# An antibody Fv against a tRNA-binding domain

The starting design was an antibody Fv modelled against a tRNA-binding domain-containing protein from Chloropicon primus.

Target sequence, possibly a single domain: MSGGEAKHTIDAEGLPYAPEKLERKKDVSWKDFSGVDLRAGRILRVEDFPQMRKPSYKLEVDFGPVVGKLWTSAQVTNYSKEELLGRMVVGTINLGKKKLPTGFISEFLVMGALNPDGTVKLLQLPGDTLEGSCVM

Starting design: VH: QVQLVETGGGLVQPGGSLRLSCEASEINIGSYDMTWVRQAPGKGLEWVSLINIFGAPKLSDSLKGRFTVSRDNSKNTMNLEMNSLRAGDTAVYYCARRQVFESYYWDVWGQGTTVTVSS VL: AIQLTQSPSSLSASVGDRVTITCQATHDIYDELNWYQQKPGKAPKLLIYDAINLQTGVPSRFSGSGFGTTFTFTISSLQPEDIATYFCHQDDSKSKIFGPGTKVEIK

This is the structural model for those sequences.
């Protein structure tokens, strides 16, 4: 049975993430940082996205009544759909939209970190966080 | 405005060495993959190398061992060290910013610096 | 290894004409294809990324389509400033190649 299938990794070339070797970026201004709109959002739907070369899900996320519900594609197939549904995540909502030839429109970036094994670890908020709360 | 400026090109004899530099303004080059591309006179574009957002270098297979790429985030520069130069290395060398968020495309290019390898 | 071909290798058209350039890949590259314009003596300029997406500041007369192995680049109404060579470009984690180019001239 397929329960032991290898999980997708972000870096298909297998480059290790070694924290002691990661380059520090130069400082940015508060103006630049504060221009990035980070919001708390609840995953409402998780759909397969087989058209993508890199294993991906389509995610619909509720960012509250002002921003609304947004869609993205994300390389988080290392999670089961059950693990993702209802999860409170962090999204960057003001990077603009990206349209795919399949007609899918990616409206935000869901935030995560690379684990040392190359898998994505989603930034997650407590489940009682209100949808659309600003993240600072 | 985001700008990339290449320097270090010139005339060099076969077997010689050159160091090209790409200086960026209005962006932090550590947030992007940065690339080198060359174009021989009258020819198309050929990828040379990149350095990714984590600092790992990649070079085209034909240039491994002769060229190396590095980045200094504190100076906002990327460098290409070229050794054992040959006539076939004569080209305009461009640096370019490679976007890496969900997809790869090269949206900012420098104006290039010319390397001429001749006796 | 992935190879790209472009057709035609050159073309000549009148101002106002619709111009179409095709890029073919030897392997399925999904939507991982970009289009660049290079005017004589200038650096390349990104026009279209991921097959269909128009880069900011690029006129709407430029468009792209395709998925998989066949991609099309279109100038809906050719302008004098569009004289250039146009390159397709495939980029993924392993492959970074350019097509041979299509030279566009005005009659």
């Amino acid at each position: 049975m397929s329960g032991g299938e290898a999980k997708h990794t972000i870096d298909a070339e297998g480059l290790p993430y070694a924290p002691e070797k990661l380059e520090r970026k130069k400082d940015v201004s508060w103006k630049d940082f504060s221009g990035v709109d980070l919001r708390a959002g609840r995953i409402l739907r998780v759909e397969d996205f087989p058209q993508m070369r890199k294993p991906s899900y389509k995610l619909e996320v509720d960012f509250g009544p002002v921003v609304g519900k947004l869609w993205t594609s994300a390389q988080v197939t290392n999670y089961s759909k059950e693990e993702l549904l209802g999860r409170m995540v962090v999204g960057t909502i003001n990077l603009g939209k990206k349209k795919l030839p399949t007609g899918f429109i990616s409206e935000f970036l869901v935030m995560g970190a690379l684990n040392p094994d190359g898998t994505v670890k989603l930034l997650q908020l407590p489940g009682d966080t209100l949808e659309g709360s600003c993240v600072m | 405005q985001v700008q990339l400026v290449e320097t270090g090109g010139g005339l060099v004899q076969p077997g010689g060495s050159l160091r090209l530099s790409c200086e960026a303004s209005e962006i932090n080059i550590g947030s992007y993959d940065m690339t080198w591309v060359r174009q021989a006179p009258g020819k198309g574009l050929e990828w040379v190398s990149l350095i990714n957002i984590f600092g790992a270098p990649k070079l085209s297979d034909s240039l491994k061992g002769r060229f190396t790429v590095s980045r200094d985030n504190s100076k906002n520069t990327m460098n290409l060290e070229m050794n054992s130069l040959r006539a076939g290395d004569t080209a305009v060398y461009y640096c370019a910013r490679r976007q890496v968020f969900e997809s790869y495309y090269w949206d900012v290019w420098g104006q290039g610096t010319t390397v001429t390898v001749s006796s | 290894a992935i190879q790209l071909t472009q057709s035609p290798s050159s073309l000549s058209a009148s101002v106002g004409d619709r111009v179409t350039i095709t890029c073919q890949a030897t392997h399925d590259i999904y939507d991982e294809l970009n289009w660049y314009q290079q005017k004589p003596g200038k650096a390349p300029k990104l026009l279209i990324y991921d097959a269909i997406n128009l880069q900011t500041g690029v006129p709407s007369r430029f468009s792209g389509s395709g998925f998989g192995t066949t991609f099309t680049f279109t100038i809906s109404s050719l302008q004098p400033e569009d004289i250039a060579t146009y390159f397709c470009h495939q980029d993924d984690s392993k492959s970074k190649i350019f097509g041979p180019g299509t030279k566009v001239e005005i009659k």

Every structure and every verdict on binding here came from computation, and none from experiment. Binder residues are marked HC for heavy chain or LC for light, unmarked residues belong to the target, and numbering runs sequentially along each chain.

On one side of the site, HC F54 lay against target Y17, L22 and L114, while HC K58 paired with E13. On the other, LC E32 and LC D50 formed salt bridges with R53 and K98, and several light-chain side chains gathered around P101. Each candidate was made from the best design so far, which we will call the template.

## Around target K25 and K98

The first candidate carried HC I53→F, at a CDR-H2 position with no lasting target contact. Predicted binding was about the same. The new ring only grazed K25, probably too little to matter, and the template stayed.

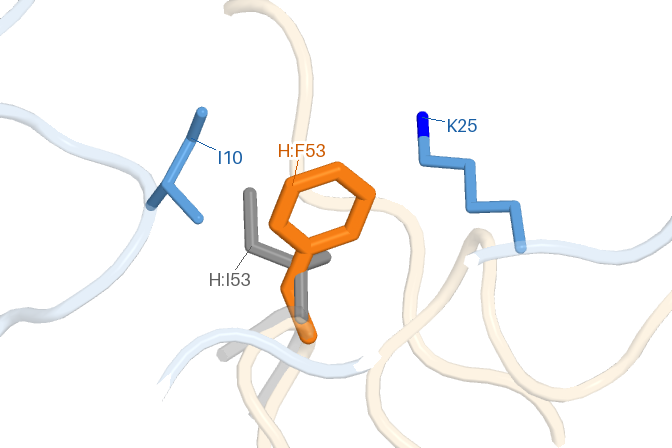
HC I53→F near target I10 and K25, with the old side chain gray, the new one orange and target residues blue. In every panel, a dashed line is a polar contact in that particular model; only those that persist from model to model count as bonds in the text.

Next came HC E102→D with LC I52→D. The CDR-H3 glutamate had brushed S73, K98, S106 and L109, and the CDR-L2 isoleucine had rested on K99, L100 and P101. Predicted affinity fell, and no reliable pose emerged. A carboxylate may suit leucine and proline poorly, though either replacement could have been responsible.

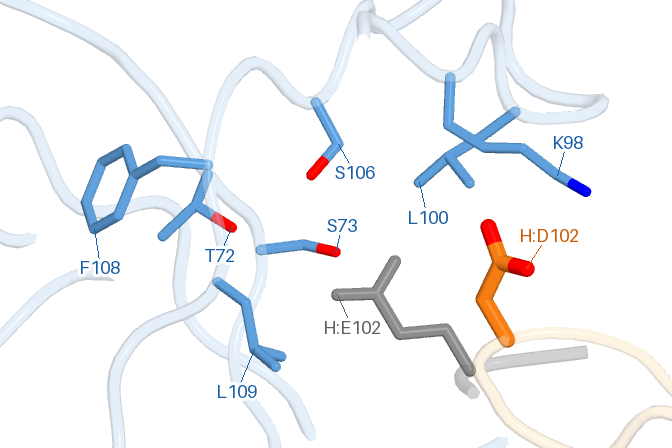
HC E102→D among target S73, K98, S106 and L109.

In CDR-H1, HC N28→A and HC S31→E replaced an asparagine lying against K26 and a serine just reaching K25. The pair was predicted to be harmful. The binding geometry was uncertain, but any attraction between the added acid and these lysines apparently fell short.

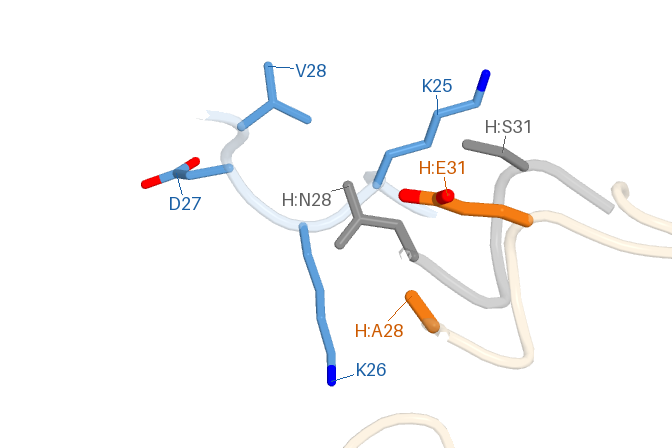
HC N28→A and HC S31→E beside target K25 and K26.

## CDR-L1 and the other contact loops

LC Y30→M replaced a CDR-L1 tyrosine that leaned on M52 and R53. Predicted binding was weaker, and the complex could not be placed with confidence. A flat ring can cover methionine and stack against arginine, which a flexible chain may do less well.

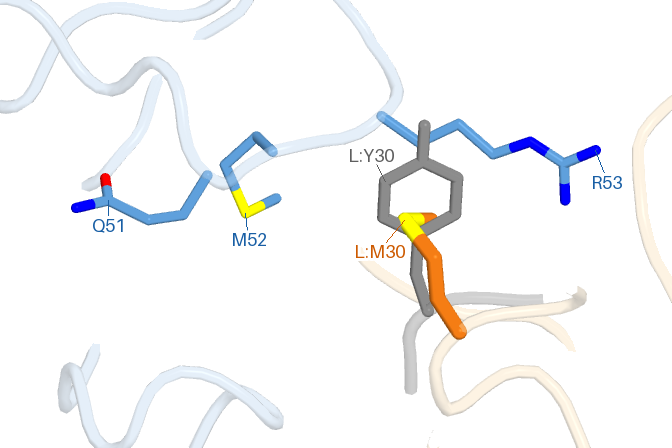
LC Y30→M beside target Q51, M52 and R53.

LC Y30→H offered that same pair of target residues a smaller, more polar ring. Predicted affinity fell, again without a dependable pose. Aromatic character alone seemed insufficient, so tyrosine's size or hydroxyl may have mattered.

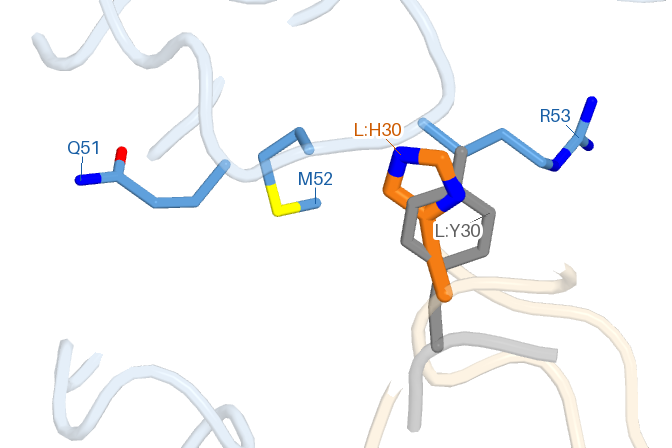
LC Y30→H beside target Q51, M52 and R53.

Another candidate combined HC N28→K, next to K26, with LC D50→W, at the CDR-L2 aspartate paired with K98. Predicted binding weakened, leaving the new contacts unresolved. Setting lysine beside lysine and giving up a salt bridge were both plausible costs.

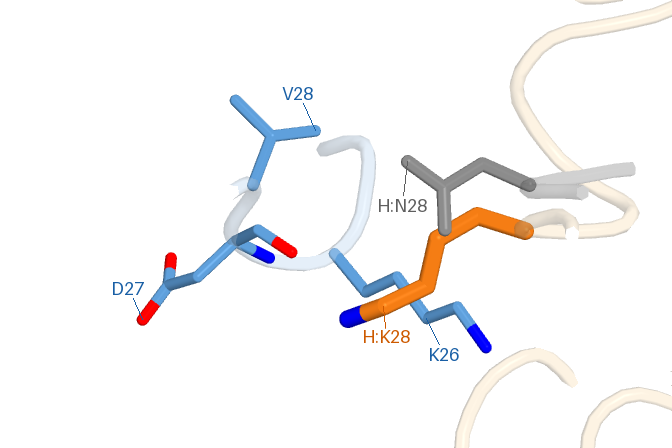
HC N28→K near target K26, D27 and V28, with the variant laid onto the earlier design's pose.

HC S31→Y and HC E102→L changed two glancing contacts, the first with K25 and the second with the surface around K98. Together they were predicted to be harmful. With no trustworthy structure, the cause remained open.

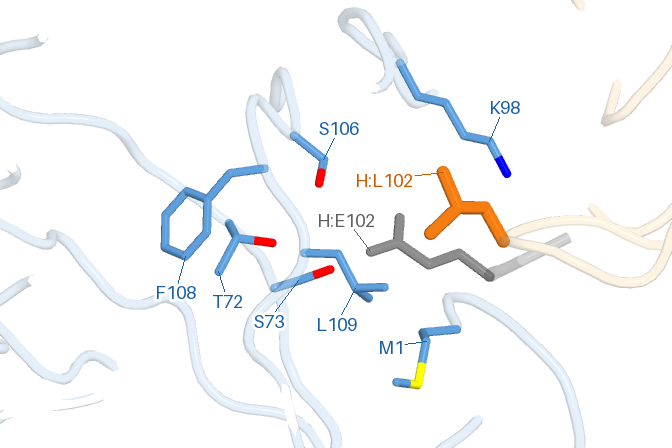
HC E102→L among target S73, K98, S106 and L109.

Then HC S31→D, at the edge of K25, was paired with LC D31→V, where the CDR-L1 aspartate sat against P101. Predicted affinity fell. No clear pose was available to explain why, although an acid near lysine and a valine near proline each looked chemically reasonable.

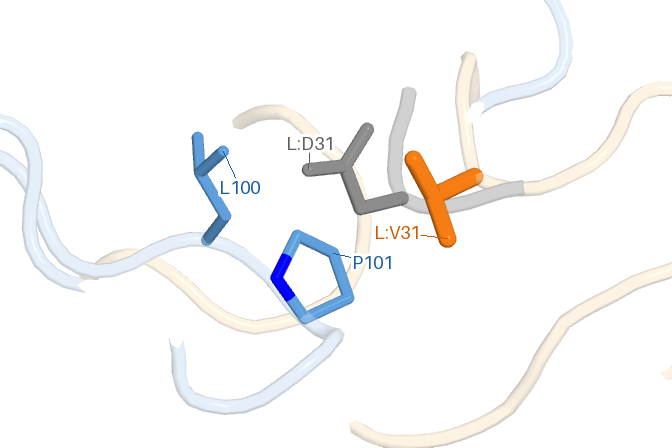
LC D31→V beside target L100 and P101.

HC Y104→R, LC Y30→F and LC N53→D arrived together. The old residues had, respectively, skimmed K54, covered M52 and R53, and hydrogen-bonded to the K99 backbone. Predicted binding was weaker, with the arrangement uncertain. Aspartate cannot donate a hydrogen bond as asparagine does, and arginine might repel K54, but neither effect was separated from the loss of the LC Y30 hydroxyl.

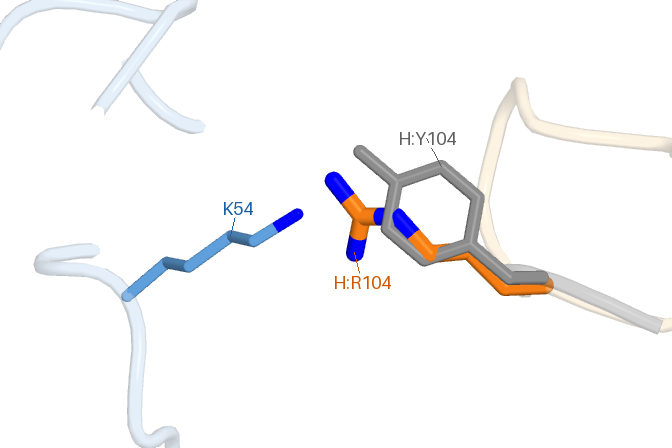
HC Y104→R near target K54, with the variant laid onto the earlier design's pose.

The next candidate carried HC N28→Q at the K26 contact, LC Y30→Q at M52 and R53, and LC S93→R where CDR-L3 met E13. Predicted affinity fell, and the model gave no convincing placement. Losing the tyrosine was one likely contributor, given its single replacements. The starting design was still the template.

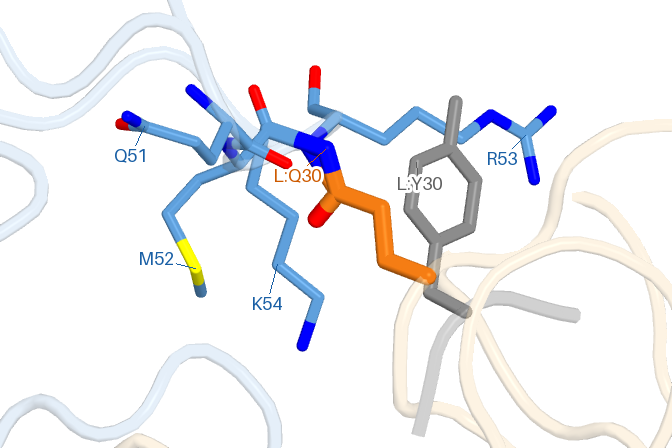
LC Y30→Q beside target Q51, M52, R53 and K54.

LC D31→Y changed only the aspartate resting on P101. Predicted binding was stronger, and this became the template. The tyrosine reached M52 as well as P101, although LC D50 packed less against K98 and LC I52 eased off K99 and L100. A broad ring spanning two nonpolar side chains probably explained the gain, a reach the earlier valine would have lacked.

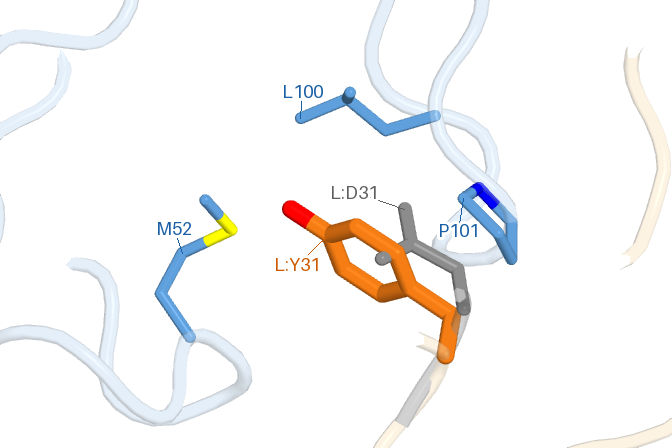
LC D31→Y with target M52, L100 and P101.

## Around target D11 and E13

HC I29→S and HC D33→I altered two CDR-H1 residues, neither in regular contact with the target. Predicted affinity rose, and both were carried forward. HC S29 stayed clear, while HC I33 lightly met D11, E13 and G14. Elsewhere, HC I27 and HC N28 gained packing and a backbone hydrogen bond, respectively, with K26, and HC F54 traded L114 for L15. Removing a negative charge near an acidic loop may have helped, though neither replacement was tested alone.

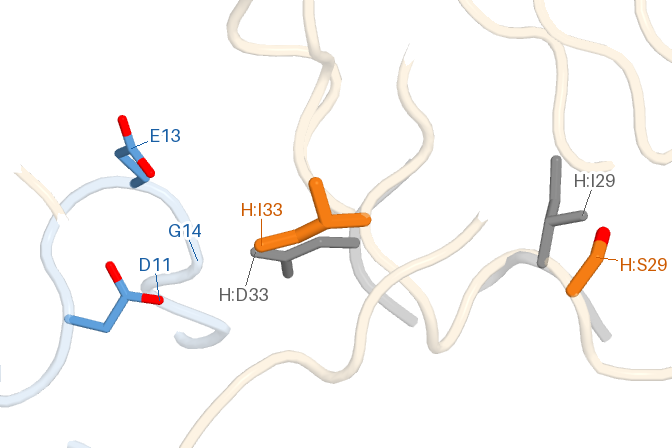
HC D33→I and HC I29→S, shown with target D11, E13 and G14.

HC Y105→R, at a CDR-H3 position without a stable contact, came with LC I52→V, whose isoleucine lay along K99, L100 and P101 in this template. The combination was predicted to be helpful and became the template. Valine kept those partners, and arginine found none. However, HC I33 settled against E13, and HC F101 met D11 through packing and a backbone hydrogen bond. The replaced residues' own contacts did not explain the gain, which may have been indirect.

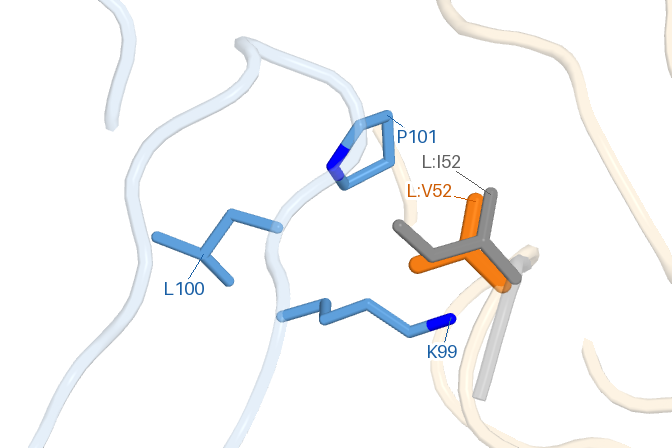
LC I52→V along target K99, L100 and P101.

HC R98→H replaced a CDR-H3 arginine that formed salt bridges with both D11 and E13. Predicted binding was far weaker. Histidine still touched E13 but made neither bridge, and the HC F101 backbone bond to D11 was among the other losses. Being shorter and mostly neutral, histidine probably could not hold the two acids.

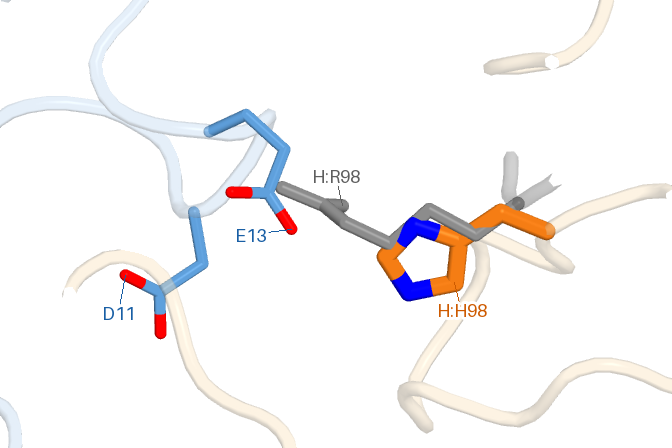
HC R98→H facing target D11 and E13.

HC S31→Y and HC K58→E changed residues in faint contact with K25 and E13, respectively. Predicted affinity fell, so the template stood. The tyrosine nestled against L22 and K25 and hydrogen-bonded to the E23 backbone, but the CDR-H2 glutamate sat close to E13, and HC R98 lost its bridge to D11. Repulsion may have outweighed the added contacts, though the tyrosine was never assessed alone.

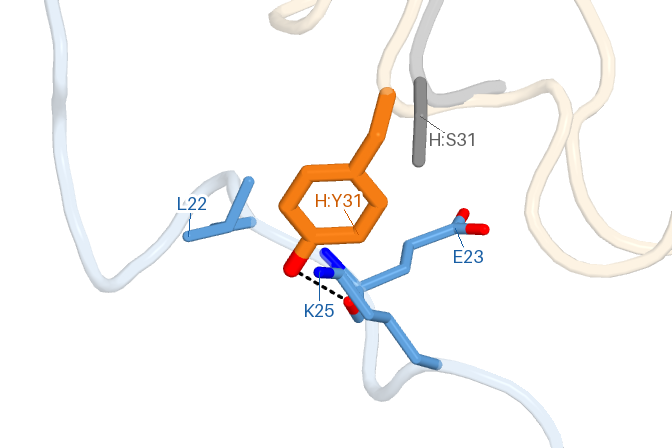
HC S31→Y beside target L22, E23 and K25.

## Along target L22 to K26, and at P101

HC N28→V replaced an asparagine that now lay against K25 and hydrogen-bonded to the K26 backbone. Predicted affinity fell sharply, and the candidate was set aside. Valine made no persistent contact, and despite new contacts elsewhere, HC F101 lost its backbone bond to D11. Valine's side chain cannot hydrogen-bond, and its branching may also have disturbed the loop.

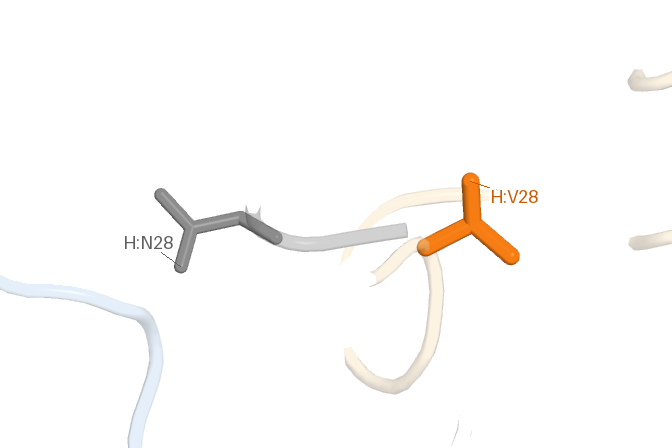
HC N28→V, with the old binder laid onto the new pose and no target residue close enough to draw.

HC I53→F was then combined with HC Q99→L and LC A51→T. The isoleucine had grazed L22, the CDR-H3 glutamine had no regular partner, and the CDR-L2 alanine just reached P101. Predicted binding was stronger, and all three were kept. LC T51 pressed against P101, while HC F53 and HC L99 only brushed E23 and D11, respectively. HC I33 and HC V100 closed onto G14, and HC F54 exchanged Y17 for L15. Closer packing may have helped, but no single replacement could take the credit. HC N28 lost its K25 contact and K26 bond, so those alone seemed unlikely to explain the valine result.

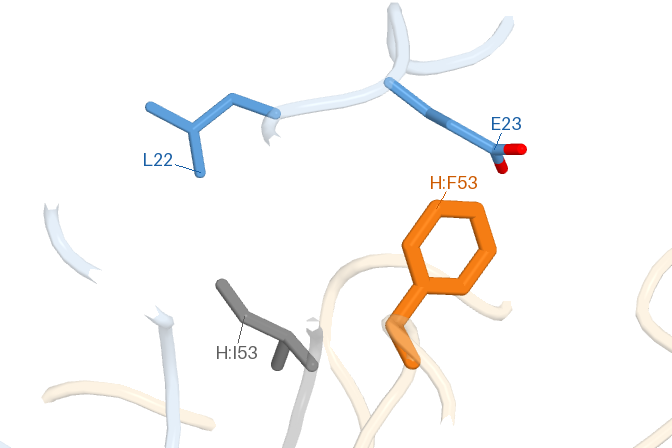
HC I53→F beside target L22 and E23.

## The whole interface

That candidate was the best overall, with a confidently modelled interface and far stronger predicted binding than the start. It carried HC I29→S, HC D33→I, HC I53→F, HC Q99→L and HC Y105→R, together with LC D31→Y, LC A51→T and LC I52→V.

Final design: VH: QVQLVETGGGLVQPGGSLRLSCEASEINSGSYIMTWVRQAPGKGLEWVSLINFFGAPKLSDSLKGRFTVSRDNSKNTMNLEMNSLRAGDTAVYYCARRLVFESYRWDVWGQGTTVTVSS VL: AIQLTQSPSSLSASVGDRVTITCQATHDIYYELNWYQQKPGKAPKLLIYDTVNLQTGVPSRFSGSGFGTTFTFTISSLQPEDIATYFCHQDDSKSKIFGPGTKVEIK

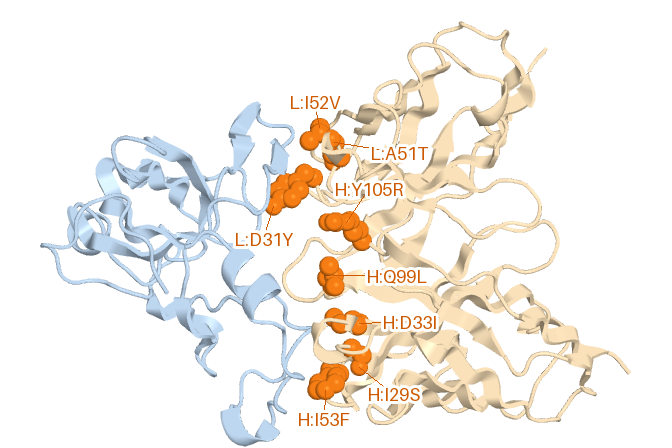
The final complex, with the target pale blue, the binder pale orange and side chains that differ from the start as orange spheres.

So what did this target want? At D11 and E13, the predictions favored positive charge, above all HC R98, with HC K58 and LC K96 also pairing with E13. Nonpolar side chains at HC I33, HC F54, HC V100 and HC F101 covered the surrounding loop.

Around M52 and P101, they favored tyrosines at LC 30 and LC 31, with LC T51, LC V52 and LC F67 completing the packing. Acids at LC E32 and LC D50 matched R53 and K98, and the LC N53 amide bonded to the K99 backbone.

The predictions argued most directly against histidine at HC 98, valine in place of HC N28, and methionine or histidine in place of LC Y30. More tentatively, since that evidence came from combined replacements, they favored keeping added acids away from E13 and from the nonpolar surface at L100 and P101.